# Side-chain swaps in a minibinder against an ArsR/SmtB family regulator

The target was a bacterial transcription factor of the ArsR/SmtB family of metalloregulators. Its site consisted mainly of helical surface, bordered by strands and loops, and combined small polar and nonpolar side chains with several arginines.

Target sequence: MTPDIFKLHASFCGIFSSDIRLHIMWLLAEEEKTVTELANALNITVANVSQHLSIMRSLGAVSSRREGRVIYYHIANQKFYQGAQLIREGLLEEMEKRLNAVHLEQKITEDETEVEHEQKEILAD

The starting binder had 64 residues and met the target through two helices and their connecting loop.

Starting sequence: SKEEKIAIYDSLIKNYEEMIEDYKFDIELAEEKGEDVEEDMEFGLKQLKNELKFLKDKKKEIEQ

All structures and effects on binding described here were computed from a model's assessment of the interface, and none was measured. In each round, a script applied one or more swaps to the current lead, the best design up to that point, and the variant was compared with that lead.

## Helix 1 along the target's arginines and nonpolar patch

Round 1 made the swap E18R in binder helix 1, where Glu18 formed a salt bridge with target Arg57. The swap was predicted to be strongly deleterious and was dropped. The model could no longer place the binder with confidence, probably because the charge reversal turned an attraction to Arg57 into a repulsion.

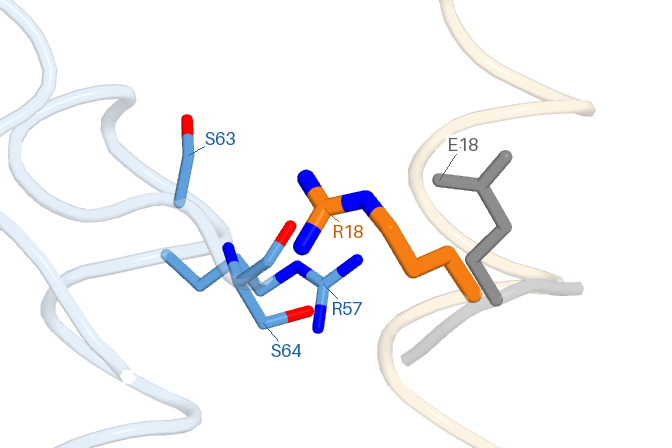
E18R near target Arg57, Ser63 and Ser64, overlaid on the earlier design's pose, with the old side chain in gray, the new one in orange and target residues in blue. Dashes in these pictures mark polar contacts in a single prediction; the text counts only contacts that most of the models share.

Round 2 combined N15K, M19W and D22W in helix 1. Binder Asn15 grazed target Arg57, and Met19 rested against Arg57 and Ser58. Binder Asp22 formed salt bridges with target Arg57 and Arg66, hydrogen-bonded to Ser64 and touched Ile71. By the model, this variant was far less likely to bind, and it was discarded. No reliable pose emerged. Replacing a well-connected carboxylate with a bulky indole was a plausible cause, although the three effects could not be separated.

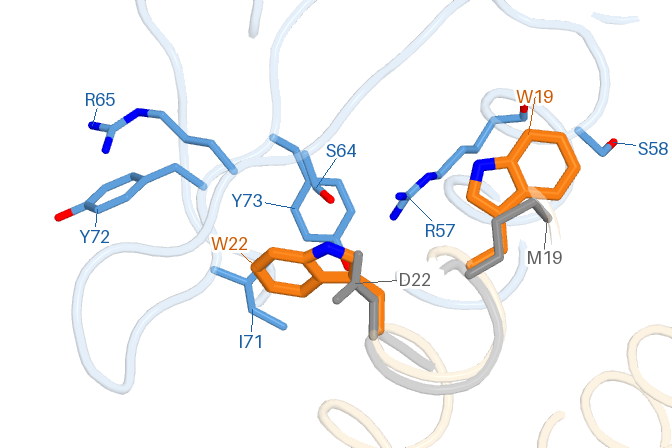
D22W and M19W overlaid on the earlier design's pose, with target residues including Arg57, Ser58, Ser64 and Ile71.

In round 3, A30T altered a helix 1 alanine that sat against target Val46 and Ala47. The swap was predicted to destabilize the complex severely, so alanine stayed. The binder's placement became uncertain, suggesting that a branched, hydroxyl-bearing side chain fitted this nonpolar contact poorly in the starting design.

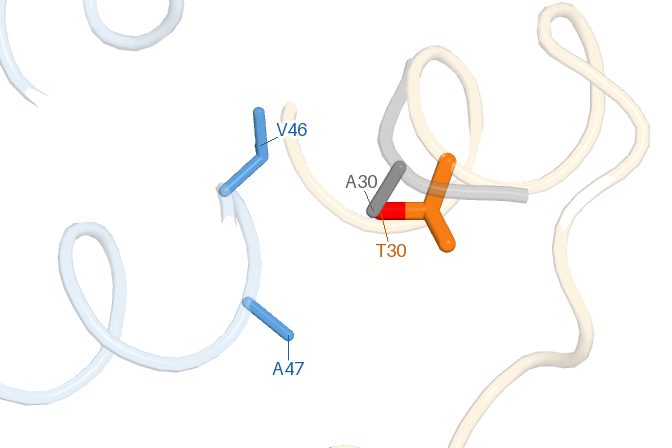
A30T beside target Val46 and Ala47, overlaid on the earlier design's pose.

Round 4 tried A30V at the same contact with target Val46 and Ala47. It was predicted to be deleterious, though less so than threonine, and was not kept. Again the model found no dependable pose. Valine resembles threonine in shape but lacks the hydroxyl, so both bulk and polarity may have carried a cost in these surroundings.

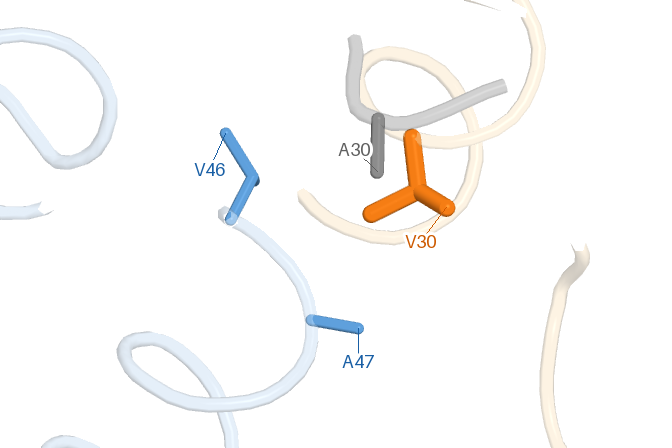
A30V beside target Val46 and Ala47.

## Helix 2 against the target's central helix

Round 5 introduced L48F in helix 2, where Leu48 only just reached target Ser54. The model judged the variant more likely to bind, and it became the current lead. Phe48 lay against Ser54, binder Tyr16 gained contact with target Ser58, and binder Met19 shifted from Ser58 to Ser54. The larger aromatic side chain probably filled space that leucine had left open.

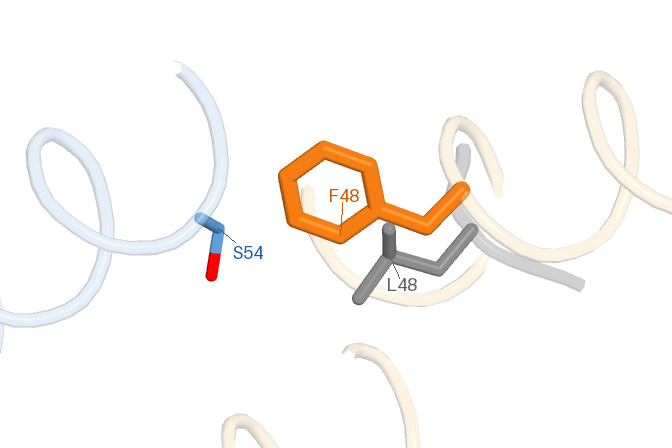
L48F next to target Ser54.

The swap in round 6, G44L, replaced a helix 2 glycine that had no steady contact with the target. It was predicted to destabilize the complex and was set aside. Leu44 merely brushed target Gln51, Ser54 and Ile55. Contacts elsewhere rearranged: binder Tyr23, Leu29 and Met41 each gained one, while Tyr16, Met19 and Ile27 each lost one. In this background, leucine may have shifted the binder without seating itself firmly.

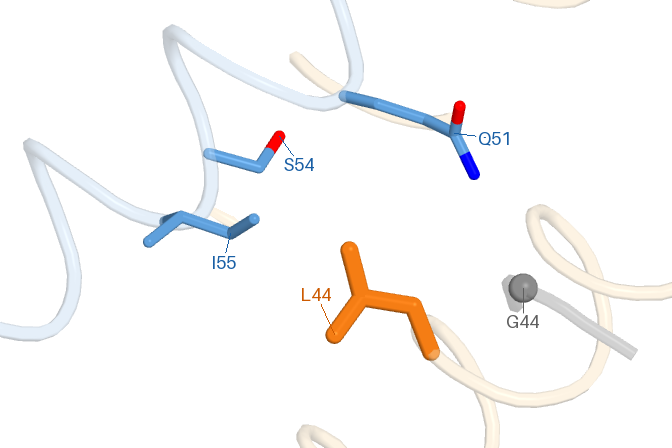
G44L facing target Gln51, Ser54 and Ile55.

## The middle of the interface and the binder's loop

Round 7 brought together M19H, F25W and E35I. Binder Met19 touched target Ser54 and Arg57, and Phe25 lay against target Arg69 and Ile71. In the binder's loop, Glu35 contacted target Thr45 and Val46 and hydrogen-bonded to the backbone of Val46 and Ala47. The set was predicted to be highly deleterious and was rejected. It yielded no trustworthy pose. Isoleucine's side chain cannot make those hydrogen bonds, which offered one explanation, but the other swaps may also have contributed.

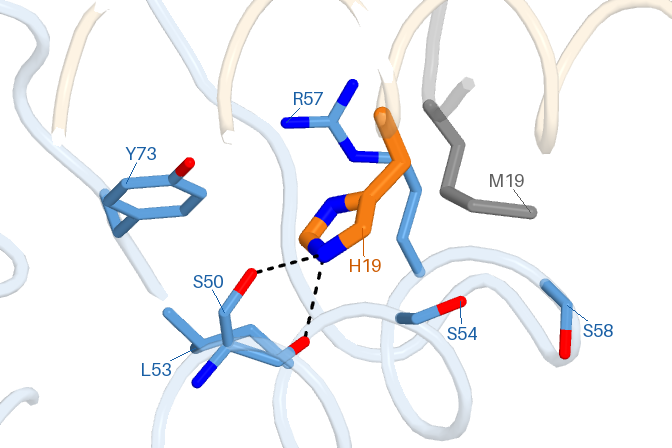
M19H among target residues including Ser54, Arg57 and Ser58.

Round 8 tested D26L in helix 1, where Asp26 lay against target Val35 and Ser50 and hydrogen-bonded to Tyr73. Binding was less likely by the model, and the current lead stood. Leu26 kept the Val35 and Ser50 contacts but lost the hydrogen bond, while binder Tyr23 moved from target Ser50 and Gln51 to Ser54. The added nonpolar surface apparently did not repay these losses in this setting.

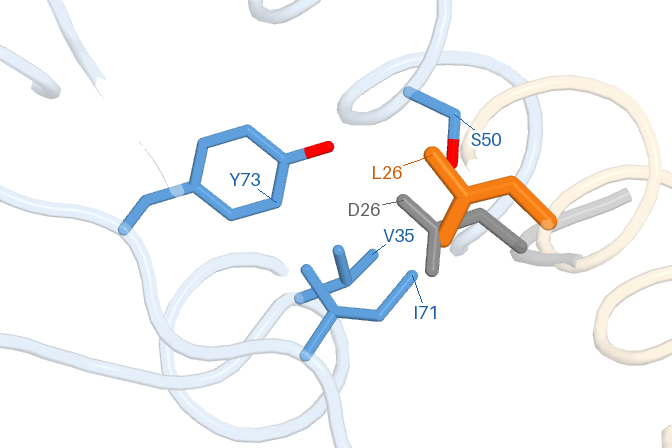
D26L with target Val35, Ser50, Ile71 and Tyr73.

In round 9, D40S replaced a helix 2 aspartate that hydrogen-bonded to target Gln51. The swap was predicted to stabilize the complex and was carried forward with L48F. Ser40 made only a glancing contact with target Ala47, so the contacts did not explain the gain. One possibility was that a small neutral group cost less to shield from water than a carboxylate.

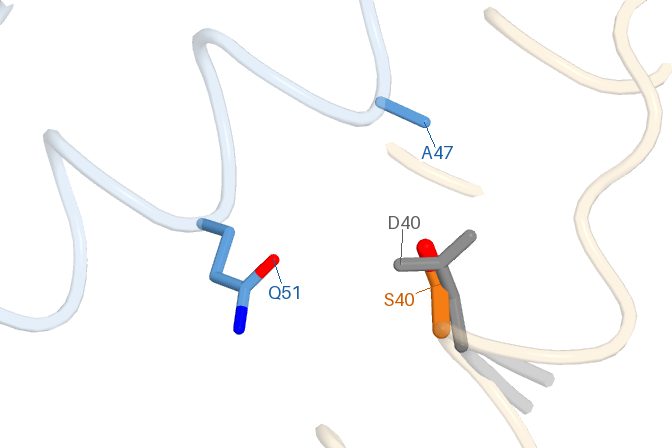
D40S near target Ala47 and Gln51.

Round 10 applied E18Q, E21D and E35Q. Binder Glu18 paired with target Arg57, Glu21 lightly touched target Arg66, and Glu35 held the target backbone at Val46 and Ala47. The model rated the variant much less likely to bind, and none of the swaps was retained. Its binding geometry could not be resolved. Glutamine preserves glutamate's size but not its charge, so charge at position 18, position 35 or both may have mattered.

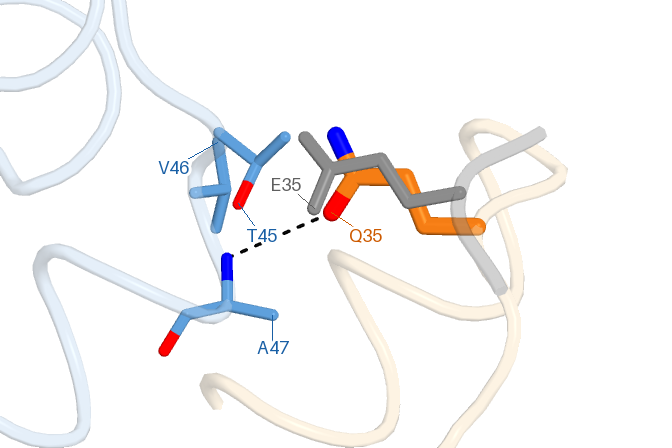
E35Q beside target Thr45, Val46 and Ala47.

## Helix 1 from the target's amino terminus to the center

Round 11 made the swap K5Q near the start of helix 1, where Lys5 rested on target Met1. The predicted effect was neutral, leaving the current lead unchanged. Gln5 touched Met1 as well, which suggested that the contact did not depend on a positive charge.

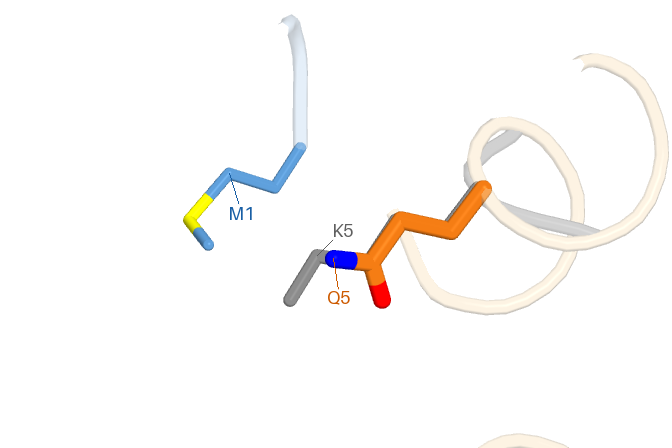
K5Q next to target Met1.

Round 12 joined K5Q and D26L with M19T. Beforehand, binder Lys5 touched target Met1, Met19 touched target Ser54 and Arg57, and Asp26 contacted target Val35, Ser50 and Tyr73. The combination was predicted to be beneficial, and all three swaps entered the current lead. Gln5 moved to target Thr2, and Leu26 again gave up the Tyr73 hydrogen bond. Thr19 kept methionine's partners, added target Ser58 and hydrogen-bonded to its backbone.

Alone, K5Q had been predicted to be neutral, and D26L deleterious in an earlier lead. The shorter threonine may have let helix 1 settle in a way that suited Leu26, but M19T was not tested by itself and could not be given the credit.

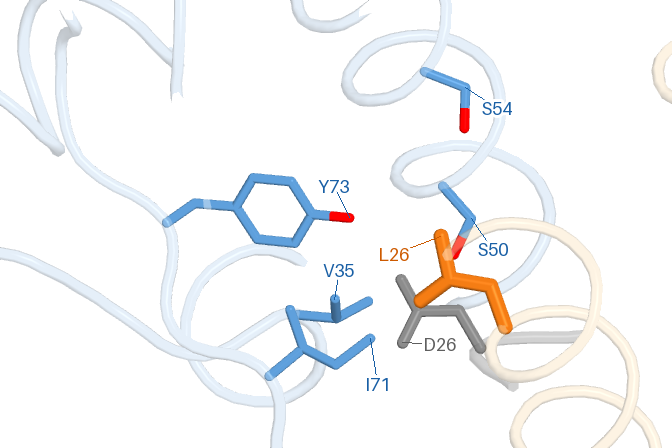
D26L with target Val35, Ser50, Ser54, Ile71 and Tyr73.

## Positions across both binder helices

In round 13, E51Q changed a helix 2 glutamate that had no persistent target contact. By the model, the variant was about as likely to bind as the current lead, and it was not adopted. The new glutamine also stayed clear of the target, probably explaining why the lost charge mattered little.

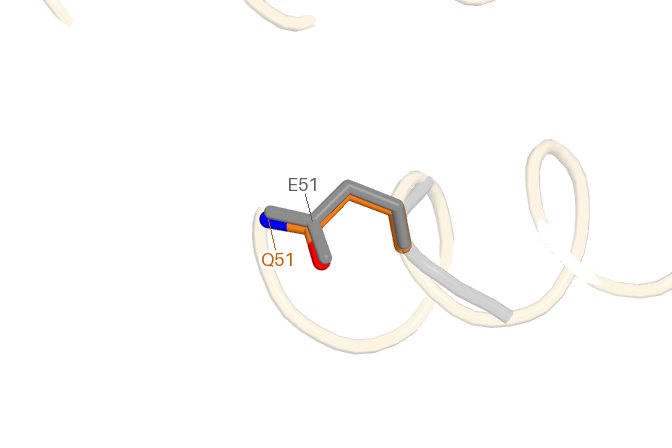
E51Q in the binder, with no target residue close enough to be drawn.

Round 14 combined F25I, A30V and G44L. Binder Phe25 lay against target Arg69 and Ile71, Ala30 touched target Ala47, and Gly44 had no steady partner. Together, the swaps were predicted to stabilize the complex, and the variant became the current lead. Ile25 met target Arg66 and Ile71, Val30 covered Val46 and Ala47, and Leu44 settled against Gln51 and Ile55. Binder Glu21 gained a salt bridge with target Arg66, Met41 reached target Gln51, and Ser40 exchanged a backbone hydrogen bond to that glutamine for a side-chain one.

A30V and G44L had each been predicted to be deleterious alone in earlier leads. Their added bulk may have become acceptable through the accompanying swaps, the changes adopted in between, or both.

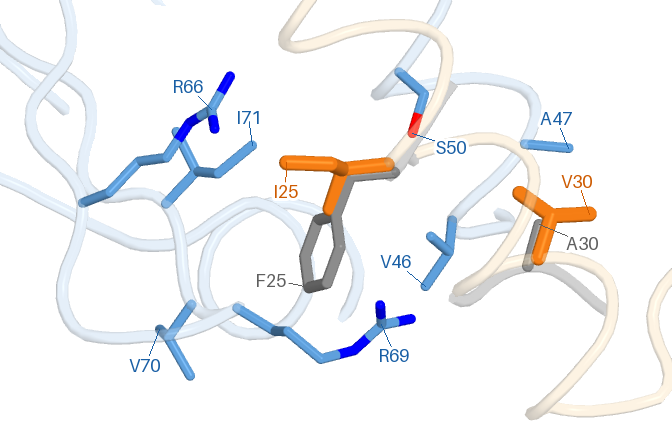
F25I and A30V with target residues including Val46, Ala47, Arg66, Arg69 and Ile71.

## Around target Ser58 and the arginine-rich edge

Round 15 introduced Y16W, E21Q and E32R in helix 1. Binder Tyr16 rested on target Ser58, while Glu21 and Glu32 formed salt bridges with target Arg66 and Arg69, respectively. A large destabilization was predicted, and the variant was dropped. Trp16 still touched Ser58 and Gln21 hydrogen-bonded to Arg66, but Arg32 placed a positive charge close to Arg69. Binder Asn15 and Thr19 gained hydrogen bonds, whereas Gln5 and Tyr9 lost hold of target Thr2 and Pro3. Both the repulsion and the loosened amino-terminal contacts probably contributed.

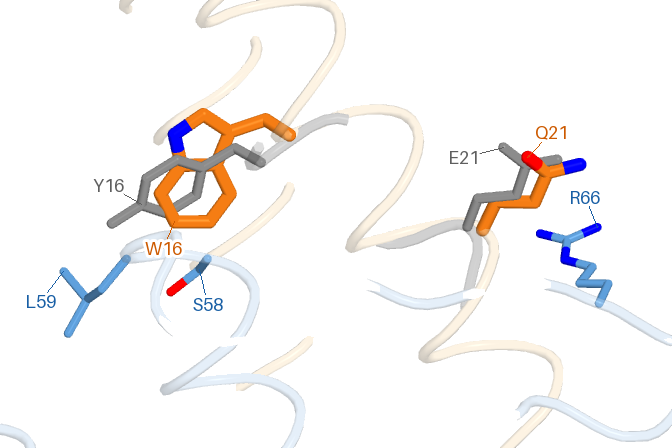
E21Q and Y16W with target Ser58, Leu59 and Arg66.

Round 16 tested E21D alone, shortening the binder side chain that paired with target Arg66. The swap was predicted to be neutral, and Glu21 remained. Asp21 made no lasting target contact, which implied that this salt bridge was dispensable. That made the other swaps in rounds 10 and 15 the likelier causes of those outcomes.

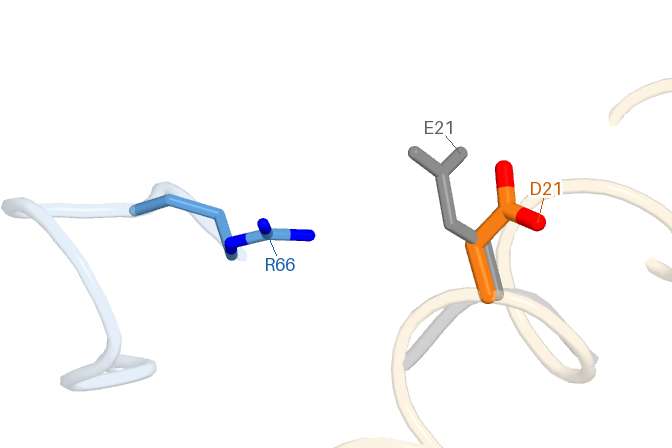
E21D near target Arg66.

Round 17 enlarged three binder residues through L12Y, Y16W and F48W. Leu12 grazed target Leu8, Tyr16 touched target Ser58, and Phe48 lay across target Ser54, Ile55 and Ser58. The model found binding far less likely, and the current lead was kept. Tyr12 only skimmed target Pro3, Trp16 retained Ser58, and Trp48 lost it. As in round 15, binder Gln5 and Tyr9 parted from target Thr2 and Pro3. The shared Y16W swap may have pushed that end of helix 1 away, although no variant isolated it.

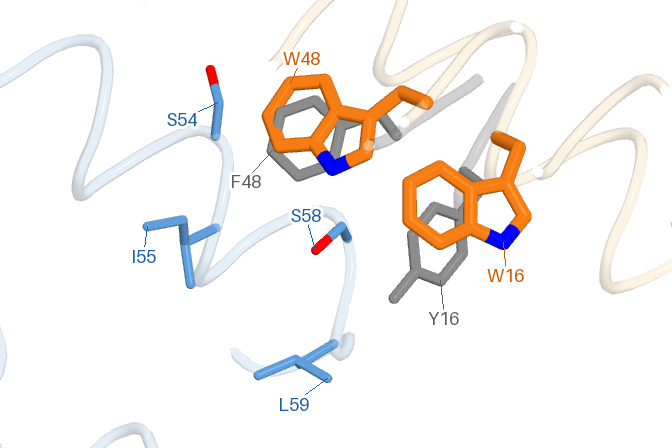
F48W and Y16W with target Ser54, Ile55, Ser58 and Leu59.

## The whole interface and what the predictions favored

The best design came from round 14 and carried K5Q, M19T, F25I, D26L, A30V, D40S, G44L and L48F. By the model, it was far more likely to bind than the starting design, and its interface was predicted with confidence.

Final sequence: SKEEQIAIYDSLIKNYEETIEDYKILIELVEEKGEDVEESMEFLLKQFKNELKFLKDKKKEIEQ

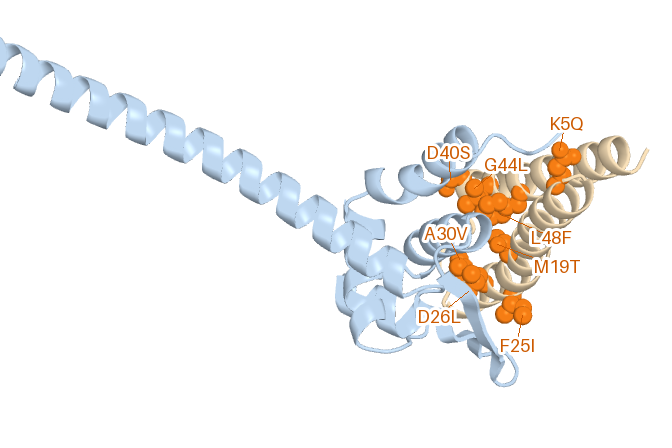
The final complex, with the target in pale blue, the binder in pale orange and the side chains that differ from the start as orange spheres.

The predictions favored acidic binder residues facing the target's arginines: Glu18 at Arg57, Asp22 between Arg57 and Arg66, and Glu32 at Arg69. They also favored keeping binder Glu35 against the target backbone at Val46 and Ala47. Of these four, only position 18 was changed alone. The salt bridge from binder Glu21 appeared optional.

Between these polar anchors, the favored surface was largely nonpolar. Medium-sized aliphatic side chains at binder positions 25, 26, 30 and 44 covered target Ile71, Val35, Val46 and Ile55, and phenylalanine at 48 lay over target Ser54. Small hydroxyl-bearing residues at binder positions 19 and 40 supplied hydrogen bonds to target Ser58 and Gln51.

The predictions argued against positive charge opposite the arginines, threonine at position 30, and combinations that removed acidic anchors or introduced tryptophan. They supported Leu26, Val30 and Leu44 only alongside other swaps, so packing against this target was best judged as a set.